# Side-chain swaps in a nanobody against protease inhibitor Inh

The target is the protease inhibitor Inh from Sphingomonadales, possibly a single domain of it. Its binding site combines largely hydrophobic strands with loops that carry several acidic residues.

Target sequence: MAGATSGQVSEAPDAVPSVESSWFEGRWTFADENCDLPSNWTLIGGGNFVSEDLTGTWQWDGEKLVLNLVDLALDEETGEAGGRFQMEGPVMVVGSDQITLFVEPDIYILNRCPS

Starting nanobody: QVQLVETGGGLVQPGGSLRLSCTASGFTYPPFEMRWVRQAPGKGLEWLSGINLFLGYTTYADSVKGRFTISRDNAKNTLYLQMNSLQPDDTAVYFCAADVYYLKGRYGEPISMEYWGQGTQVTVSS

Predicted starting complex, target first:
Amino acid sequence: MAGATSGQVSEAPDAVPSVESSWFEGRWTFADENCDLPSNWTLIGGGNFVSEDLTGTWQWDGEKLVLNLVDLALDEETGEAGGRFQMEGPVMVVGSDQITLFVEPDIYILNRCPS
Amino acid sequence: QVQLVETGGGLVQPGGSLRLSCTASGFTYPPFEMRWVRQAPGKGLEWLSGINLFLGYTTYADSVKGRFTISRDNAKNTLYLQMNSLQPDDTAVYFCAADVYYLKGRYGEPISMEYWGQGTQVTVSS
């Protein structure tokens, strides 16, 4: 942040609501998109993750959402699928149907889709 | 529509204290950060303090560190600035600002929107 030289660090914002892993199960779409897009994320009970261009696993450890993913999009030059990677970070739960996931430095806002 | 409304300004004697409030409404997505900025008569904007609403970090300009405290009440969507040991050169209009930041989709462009309140006058005088 511009202008900051030092600061006092407070605790995280009001605690992430105490939710079980199963609370995250279901389909999620990104802010400003709709649930008809194939790019939405599906978090399956038992820990499998699926979307159009990603597959892998997810877990909630009570503080962070951790996704271990394989990028299925093909490299235009090689024709091979992308590599394995991880997305992880804290979550702010907003009501029953929205989360903000921070994977530094990126912020993702996700809305729960109807079943 | 997004609104930030500052209250709590006024006249206070040197050495006194004042608490400013900034009530937020109308956000579709929660701001990632909020901050206080002031403008003294005839001067430019001076950033004073910020709070990261997601990670909880607070930061302060050297000019106010130890005297001012930023805080937030999430239940009331209200940001506070507690100002102690006020001096005449703290006289200014105090503004609240909020930054909404997120990626549009997994591969999309960063979205960054900045919102400002109308300001509240603080005058420190005998």
């Amino acid at each position: 942040m511009a202008g900051a030289t030092s600061g006092q660090v407070s605790e995280a914002p009001d605690a992430v609501p105490s939710v079980e892993s199963s609370w995250f199960e279901g389909r999620w779409t990104f802010a400003d998109e709709n649930c008809d897009l194939p790019s939405n994320w599906t978090l399956i009970g038992g820990g499998n993750f699926v979307s159009e261009d990603l597959t892998g696993t997810w877990q909630w450890d009570g503080e962070k959402l951790v996704l271990n993913l394989v990028d299925l999009a093909l490299d235009e030059e090689t024709g091979e699928a992308g590599g394995r990677f991880q997305m992880e970070g804290p979550v702010m739960v907003v009501g029953s149907d929205q989360i903000t996931l921070f994977v530094e430095p990126d912020i993702y806002i996700l809305n729960r889709c109807p079943s | 529509q997004v609104q930030l409304v500052e209250t709590g300004g006024g006249l206070v004697q040197p050495g006194g204290s004042l608490r400013l409030s900034c009530t937020a409404s109308g956000f579709t997505y929660p701001p990632f950060e909020m901050r206080w900025v002031r403008q003294a008569p005839g001067k430019g904007l001076e950033w004073l303090s910020g709070i990261n609403l997601f990670l909880g970090y607070t930061t302060y300009a050297d000019s106010v560190k130890g005297r001012f405290t930023i805080s937030r009440d999430n239940a009331k969507n209200t940001l506070y600035l507690q100002m102690n040991s006020l001096q005449p050169d703290d006289t200014a209009v105090y503004f609240c600002a909020a930054d909404v930041y997120y990626l549009k989709g997994r591969y999309g462009e960063p979205i960054s929107m900045e919102y400002w309140g109308q300001g509240t006058q603080v005058t420190v005088s005998s």

All structures and binding effects here are computed predictions, not laboratory measurements. Numbering runs sequentially along each chain, without an antibody scheme. Swaps are always in the nanobody, whose binding loops are CDR1, CDR2 and CDR3. Each candidate is built on the running best, initially the starting nanobody.

## 1. P30I+F54V

In CDR1, P30 rests on target M92, while F54 in CDR2 lies against target P90, V91, M92, T100 and F102. Does P30I+F54V reduce affinity for the target?

Prediction: Yes, modelled affinity decreases, and no reliable pose emerges. Valine may be too small to cover that patch, though either swap could be responsible.

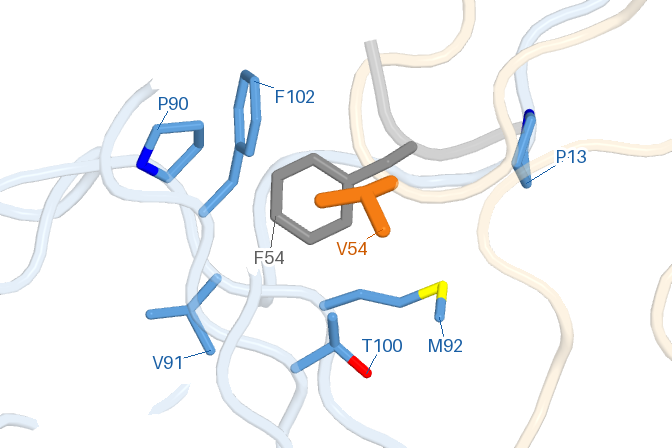
F54V near target P90, V91, M92 and F102, with the old side chain gray, the new one orange and target residues blue. Throughout, dashed lines are the polar contacts of just the one model drawn; the text goes by what most predictions agree on, which may be fewer bonds.

## 2. G105R+Y107R

In CDR3, G105 grazes target F30, E33 and Y108, and Y107 brushes target D53 and D71. True or false: relative to the running best, G105R+Y107R would favor binding?

Prediction: False; it is expected to disfavor binding. The binder's placement is uncertain. Despite the nearby acids, arginine may not fit where glycine sat.

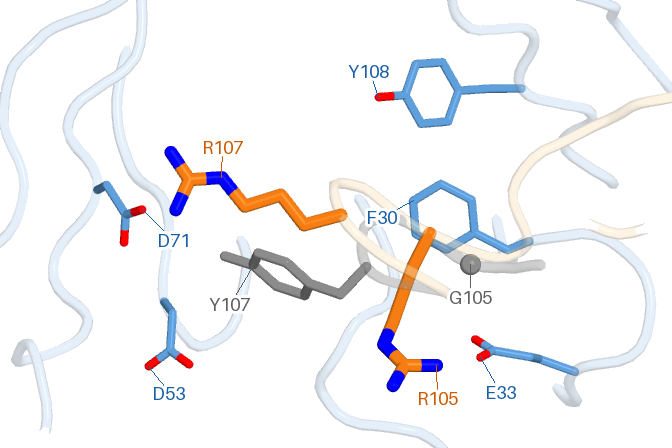
G105R+Y107R with target F30, E33, D53, D71 and Y108.

## 3. E33F

The binder's E33, in CDR1, makes no consistent target contact. Would E33F help or hurt the interaction?

Prediction: Hurt, and badly. The model finds no convincing complex, and the contacts do not explain the loss.

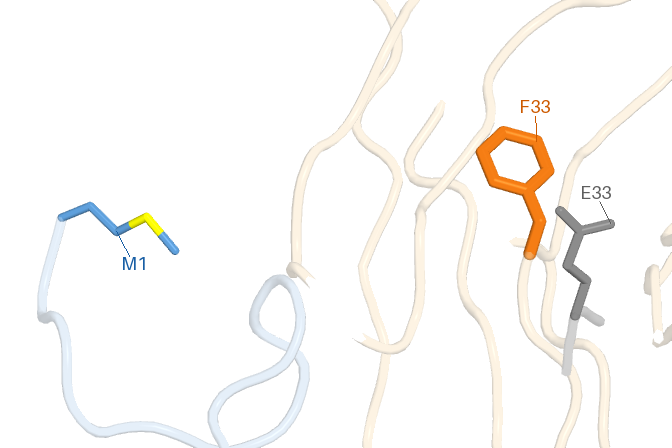
E33F with target M1.

## 4. T28L+Y101I

T28 in CDR1 skims target Q98, and Y101 in CDR3 leans on target I107. Does T28L+Y101I reduce affinity?

Prediction: Yes, computed affinity falls sharply, with no dependable pose. Branched isoleucine may be a poor substitute for a flat ring, but its effect cannot be separated from T28L.

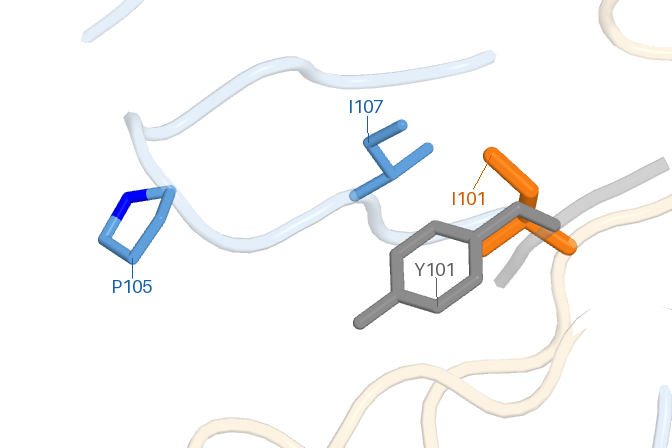
Y101I beside target P105 and I107.

## 5. Y29F+D99V

Y29 in CDR1 touches target A31 and I109 and hydrogen-bonds to target D32. D99 in CDR3 has no stable target contact. True or false: Y29F+D99V would favor binding?

Prediction: False; predicted binding weakens, and the pose is unresolved. The pair removes a hydroxyl and a charge that might help shape CDR3, so the cause remains open.

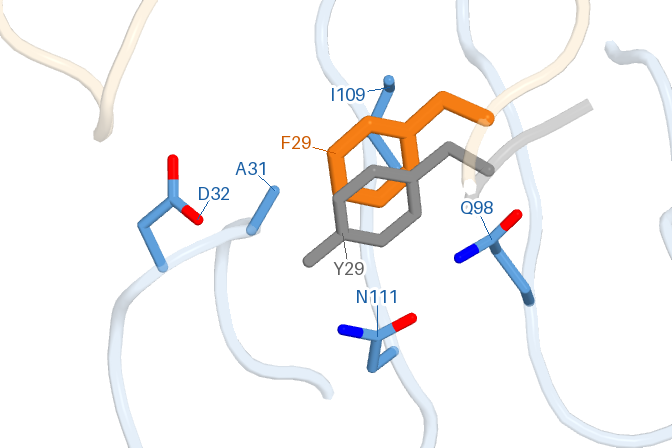
Y29F near target A31, D32 and I109.

## 6. L55F+R106Y

L55 in CDR2 contacts target F102. R106 in CDR3 lies along target F30, L54 and F85 and forms salt bridges with target D53 and D71. Would L55F+R106Y help or hurt?

Prediction: Help. This candidate becomes the running best.

F55 keeps target F102 and adds P90. Y106 gives up the salt bridges but retains the packing and reaches target M87 and Y108. Elsewhere, binder Y29 settles against target D32, and binder W47 leaves target A4. Broader aromatic packing probably outweighs the lost charge pairs, though neither swap can be credited alone.

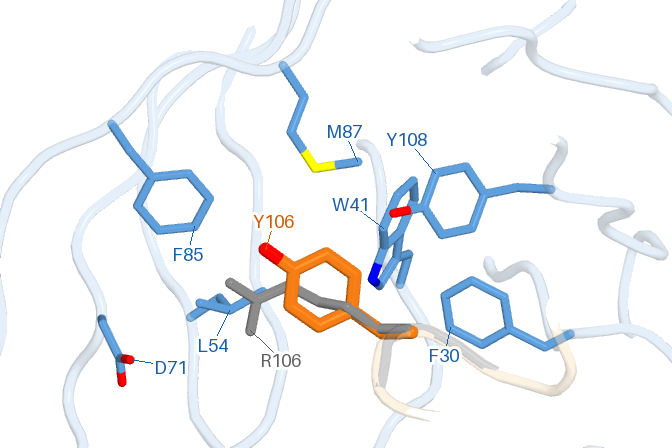
R106Y among target F30, L54, F85, M87 and Y108.

## 7. Y29L+Y107R

Binder Y29 sits against target A31, D32 and I109, still hydrogen-bonded to D32, while Y107 only grazes target D71. Does Y29L+Y107R reduce affinity?

Prediction: No, modelled affinity increases, and both swaps are carried forward.

L29 holds target A31 and I109 without the hydrogen bonds, and R107 meets target F85. Binder P30 gains target I109, while F55 loses target P90. Hydrophobic contact seems sufficient at position 29. This also casts suspicion on G105R and D99V in candidates 2 and 5, without proving either harmful.

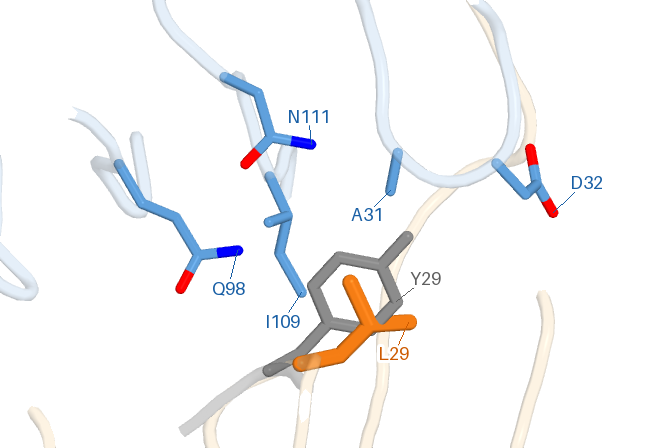
Y29L beside target A31, D32 and I109.

## 8. Y101R+Y106R

Binder Y101 now lightly touches target I107 and I109, and Y106 nestles against target F30, W41, L54 and M87. True or false: Y101R+Y106R would favor binding?

Prediction: False; it is expected to disfavor binding strongly. No trustworthy pose remains. Both swaps bring charge toward hydrophobic surfaces, where shedding water is probably costly.

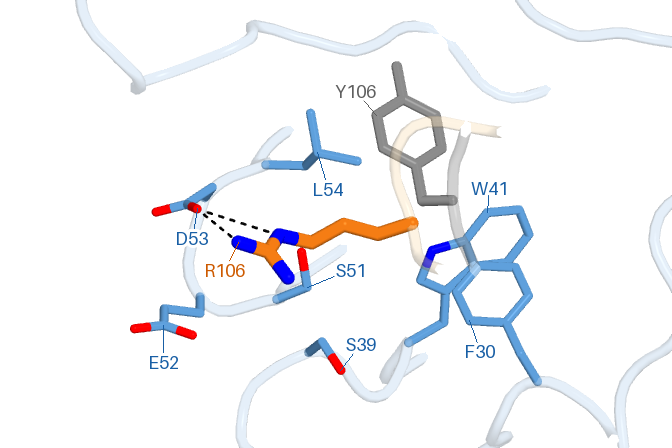
Y106R with target F30, W41, D53 and L54.

## 9. L103M

L103 in CDR3 contacts target D106 and Y108, and its backbone hydrogen-bonds to that of target I107. Would L103M help or hurt?

Prediction: Neither, really. The running best keeps leucine.

M103 makes the same contacts, plausibly because the side chains are similar and the hydrogen bond uses only backbone atoms. The pose shifts, giving binder R107 a salt bridge to target D71, while binder Y102 and Y106 lose target I107 and W41, respectively.

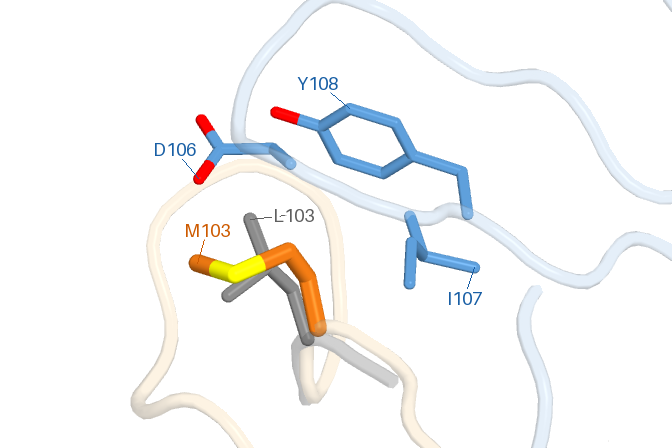
L103M alongside target D106, I107 and Y108.

## 10. F32P+F54V

F32 in CDR1 presses on target F102 and I107, and binder F54 covers target P90, V91, M92, T100 and F102. Does F32P+F54V reduce affinity?

Prediction: Yes, predicted affinity drops steeply, and the binder cannot be placed reliably. Losing both rings likely strips packing from around target F102, and proline may also distort CDR1.

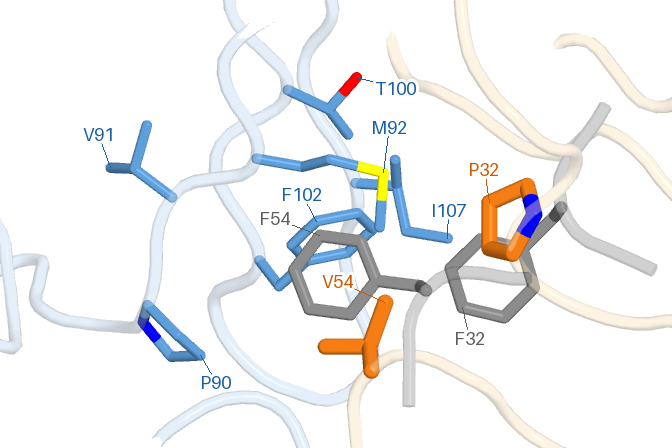
F32P+F54V with target P90, M92, F102 and I107.

## 11. F55L+G105I

Binder F55 rests on target F102, and G105 just reaches target F30, E33 and Y108. True or false: F55L+G105I would favor binding?

Prediction: False; computed binding is much weaker, with no clear pose. Leucine at 55 allowed a bound pose in the starting design, so crowding or backbone strain at 105 seems the likelier cause.

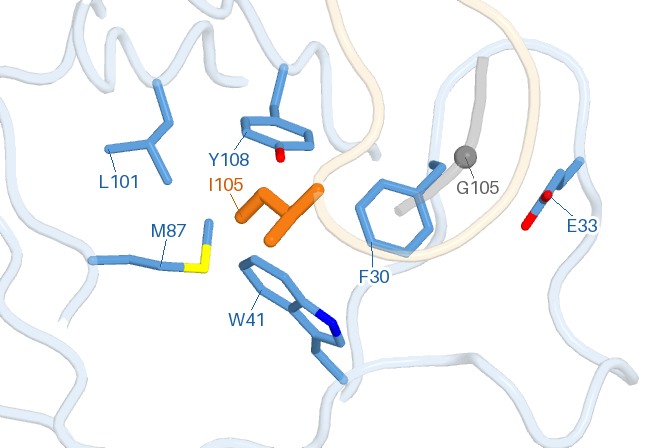
G105I laid onto the earlier design's pose, near target F30, E33 and Y108.

## 12. F55I+Y101L

Binder F55 contacts target F102, while Y101 skims target I107 and I109. Would F55I+Y101L help or hurt?

Prediction: Hurt, by a wide margin. The model settles on no firm arrangement. Both positions stay hydrophobic, which suggests that ring shape matters at one or both.

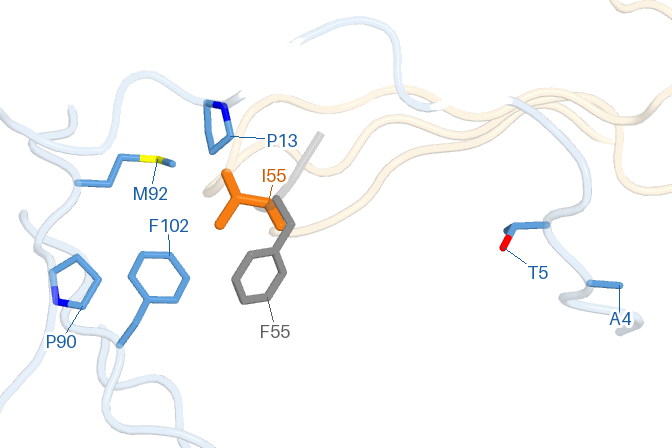
F55I near target P13, P90, M92 and F102.

## 13. F32V+R107A

Binder F32 lies against target F102 and I107, and R107 against target F85. Does F32V+R107A reduce affinity?

Prediction: Yes, modelled affinity decreases greatly, leaving the pose in doubt. The shorter side chains probably leave gaps under CDR1, CDR3 or both.

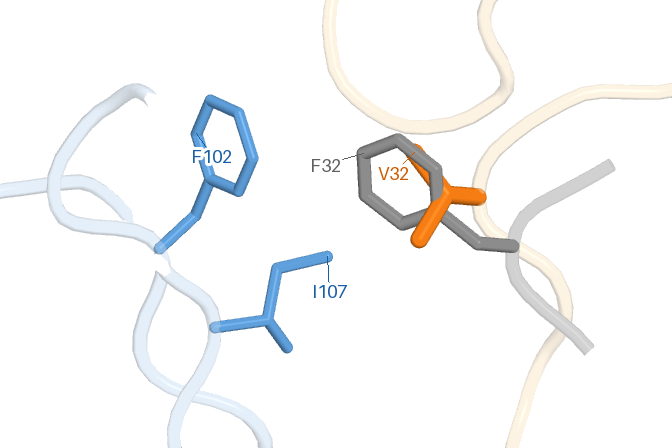
F32V beside target F102 and I107.

## 14. P30D+F55R

Binder P30 touches target M92, V94 and I109, and F55 touches target F102. True or false: P30D+F55R would favor binding?

Prediction: False; binding is expected to suffer severely. No credible complex appears, plausibly because both swaps set charges against nonpolar side chains.

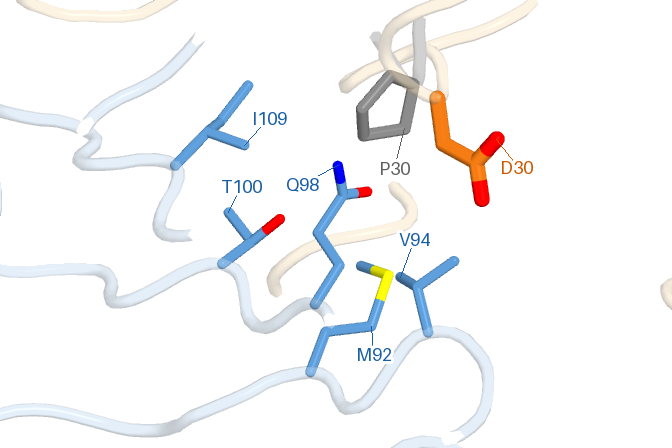
P30D among target M92, V94 and I109.

## 15. M113K

M113 in CDR3 has no persistent contact with the target. Would M113K help or hurt?

Prediction: Help. The swap joins the running best.

K113 only brushes target D32, so charge attraction may contribute. Binder F54 gains packing with target P13 and a backbone hydrogen bond to target D14, F55 gains target E11, and Y102 loses target I107. The lysine's slight contact does not explain these changes elsewhere.

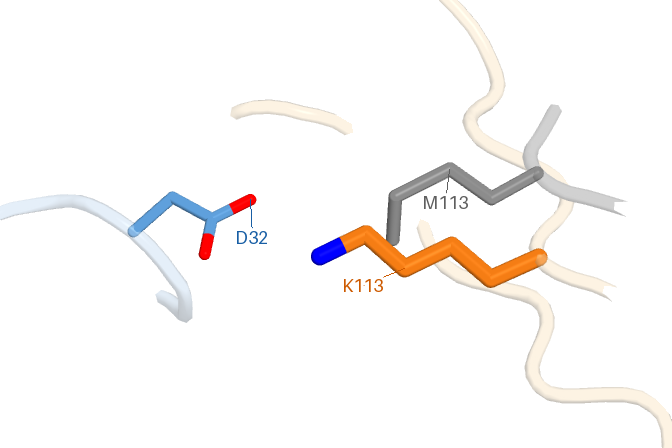
M113K with target D32.

## Which design comes out ahead?

Candidate 15, carrying Y29L+L55F+R106Y+Y107R+M113K, is predicted to bind far better than the start, with a confidently modelled interface.

Final sequence: QVQLVETGGGLVQPGGSLRLSCTASGFTLPPFEMRWVRQAPGKGLEWLSGINLFFGYTTYADSVKGRFTISRDNAKNTLYLQMNSLQPDDTAVYFCAADVYYLKGYRGEPISKEYWGQGTQVTVSS

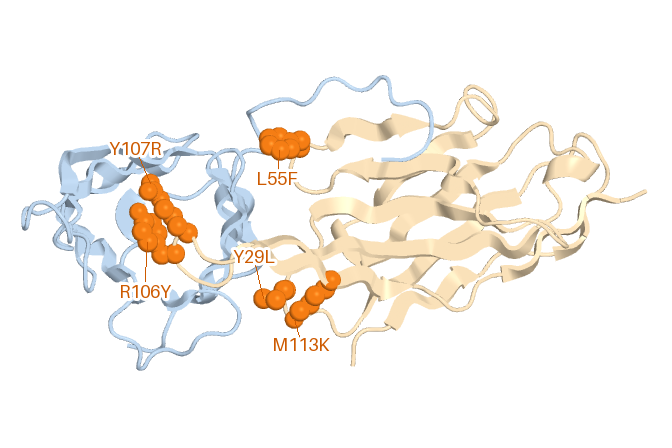
The final complex, with the target pale blue, the binder pale orange and side chains that differ from the start as orange spheres.

## What does this target want from a binder?

The predictions favor aromatic side chains over the target's hydrophobic strands. Binder F32, F54 and F55 surround target F102, Y101 meets target I107, and Y106 covers target F30, W41, L54 and M87. Smaller nonpolar residues, L29 and P30, suit the surface around target I109.

Hydrogen bonds complete the modelled interface. The backbones of binder F54 and F55 pair with target D14, and binder Y102 bonds to target D32. Position 103 pairs its backbone with target I107 and accepts leucine or methionine. Positive charge appears to suit binder positions 107 and 113.

The predictions argue against shrinking the aromatic residues, putting charge on the hydrophobic patches, enlarging binder G105 or replacing binder E33 with phenylalanine. Apart from E33F, L103M and M113K, the evidence comes from paired swaps, so preferences at individual positions remain inferences.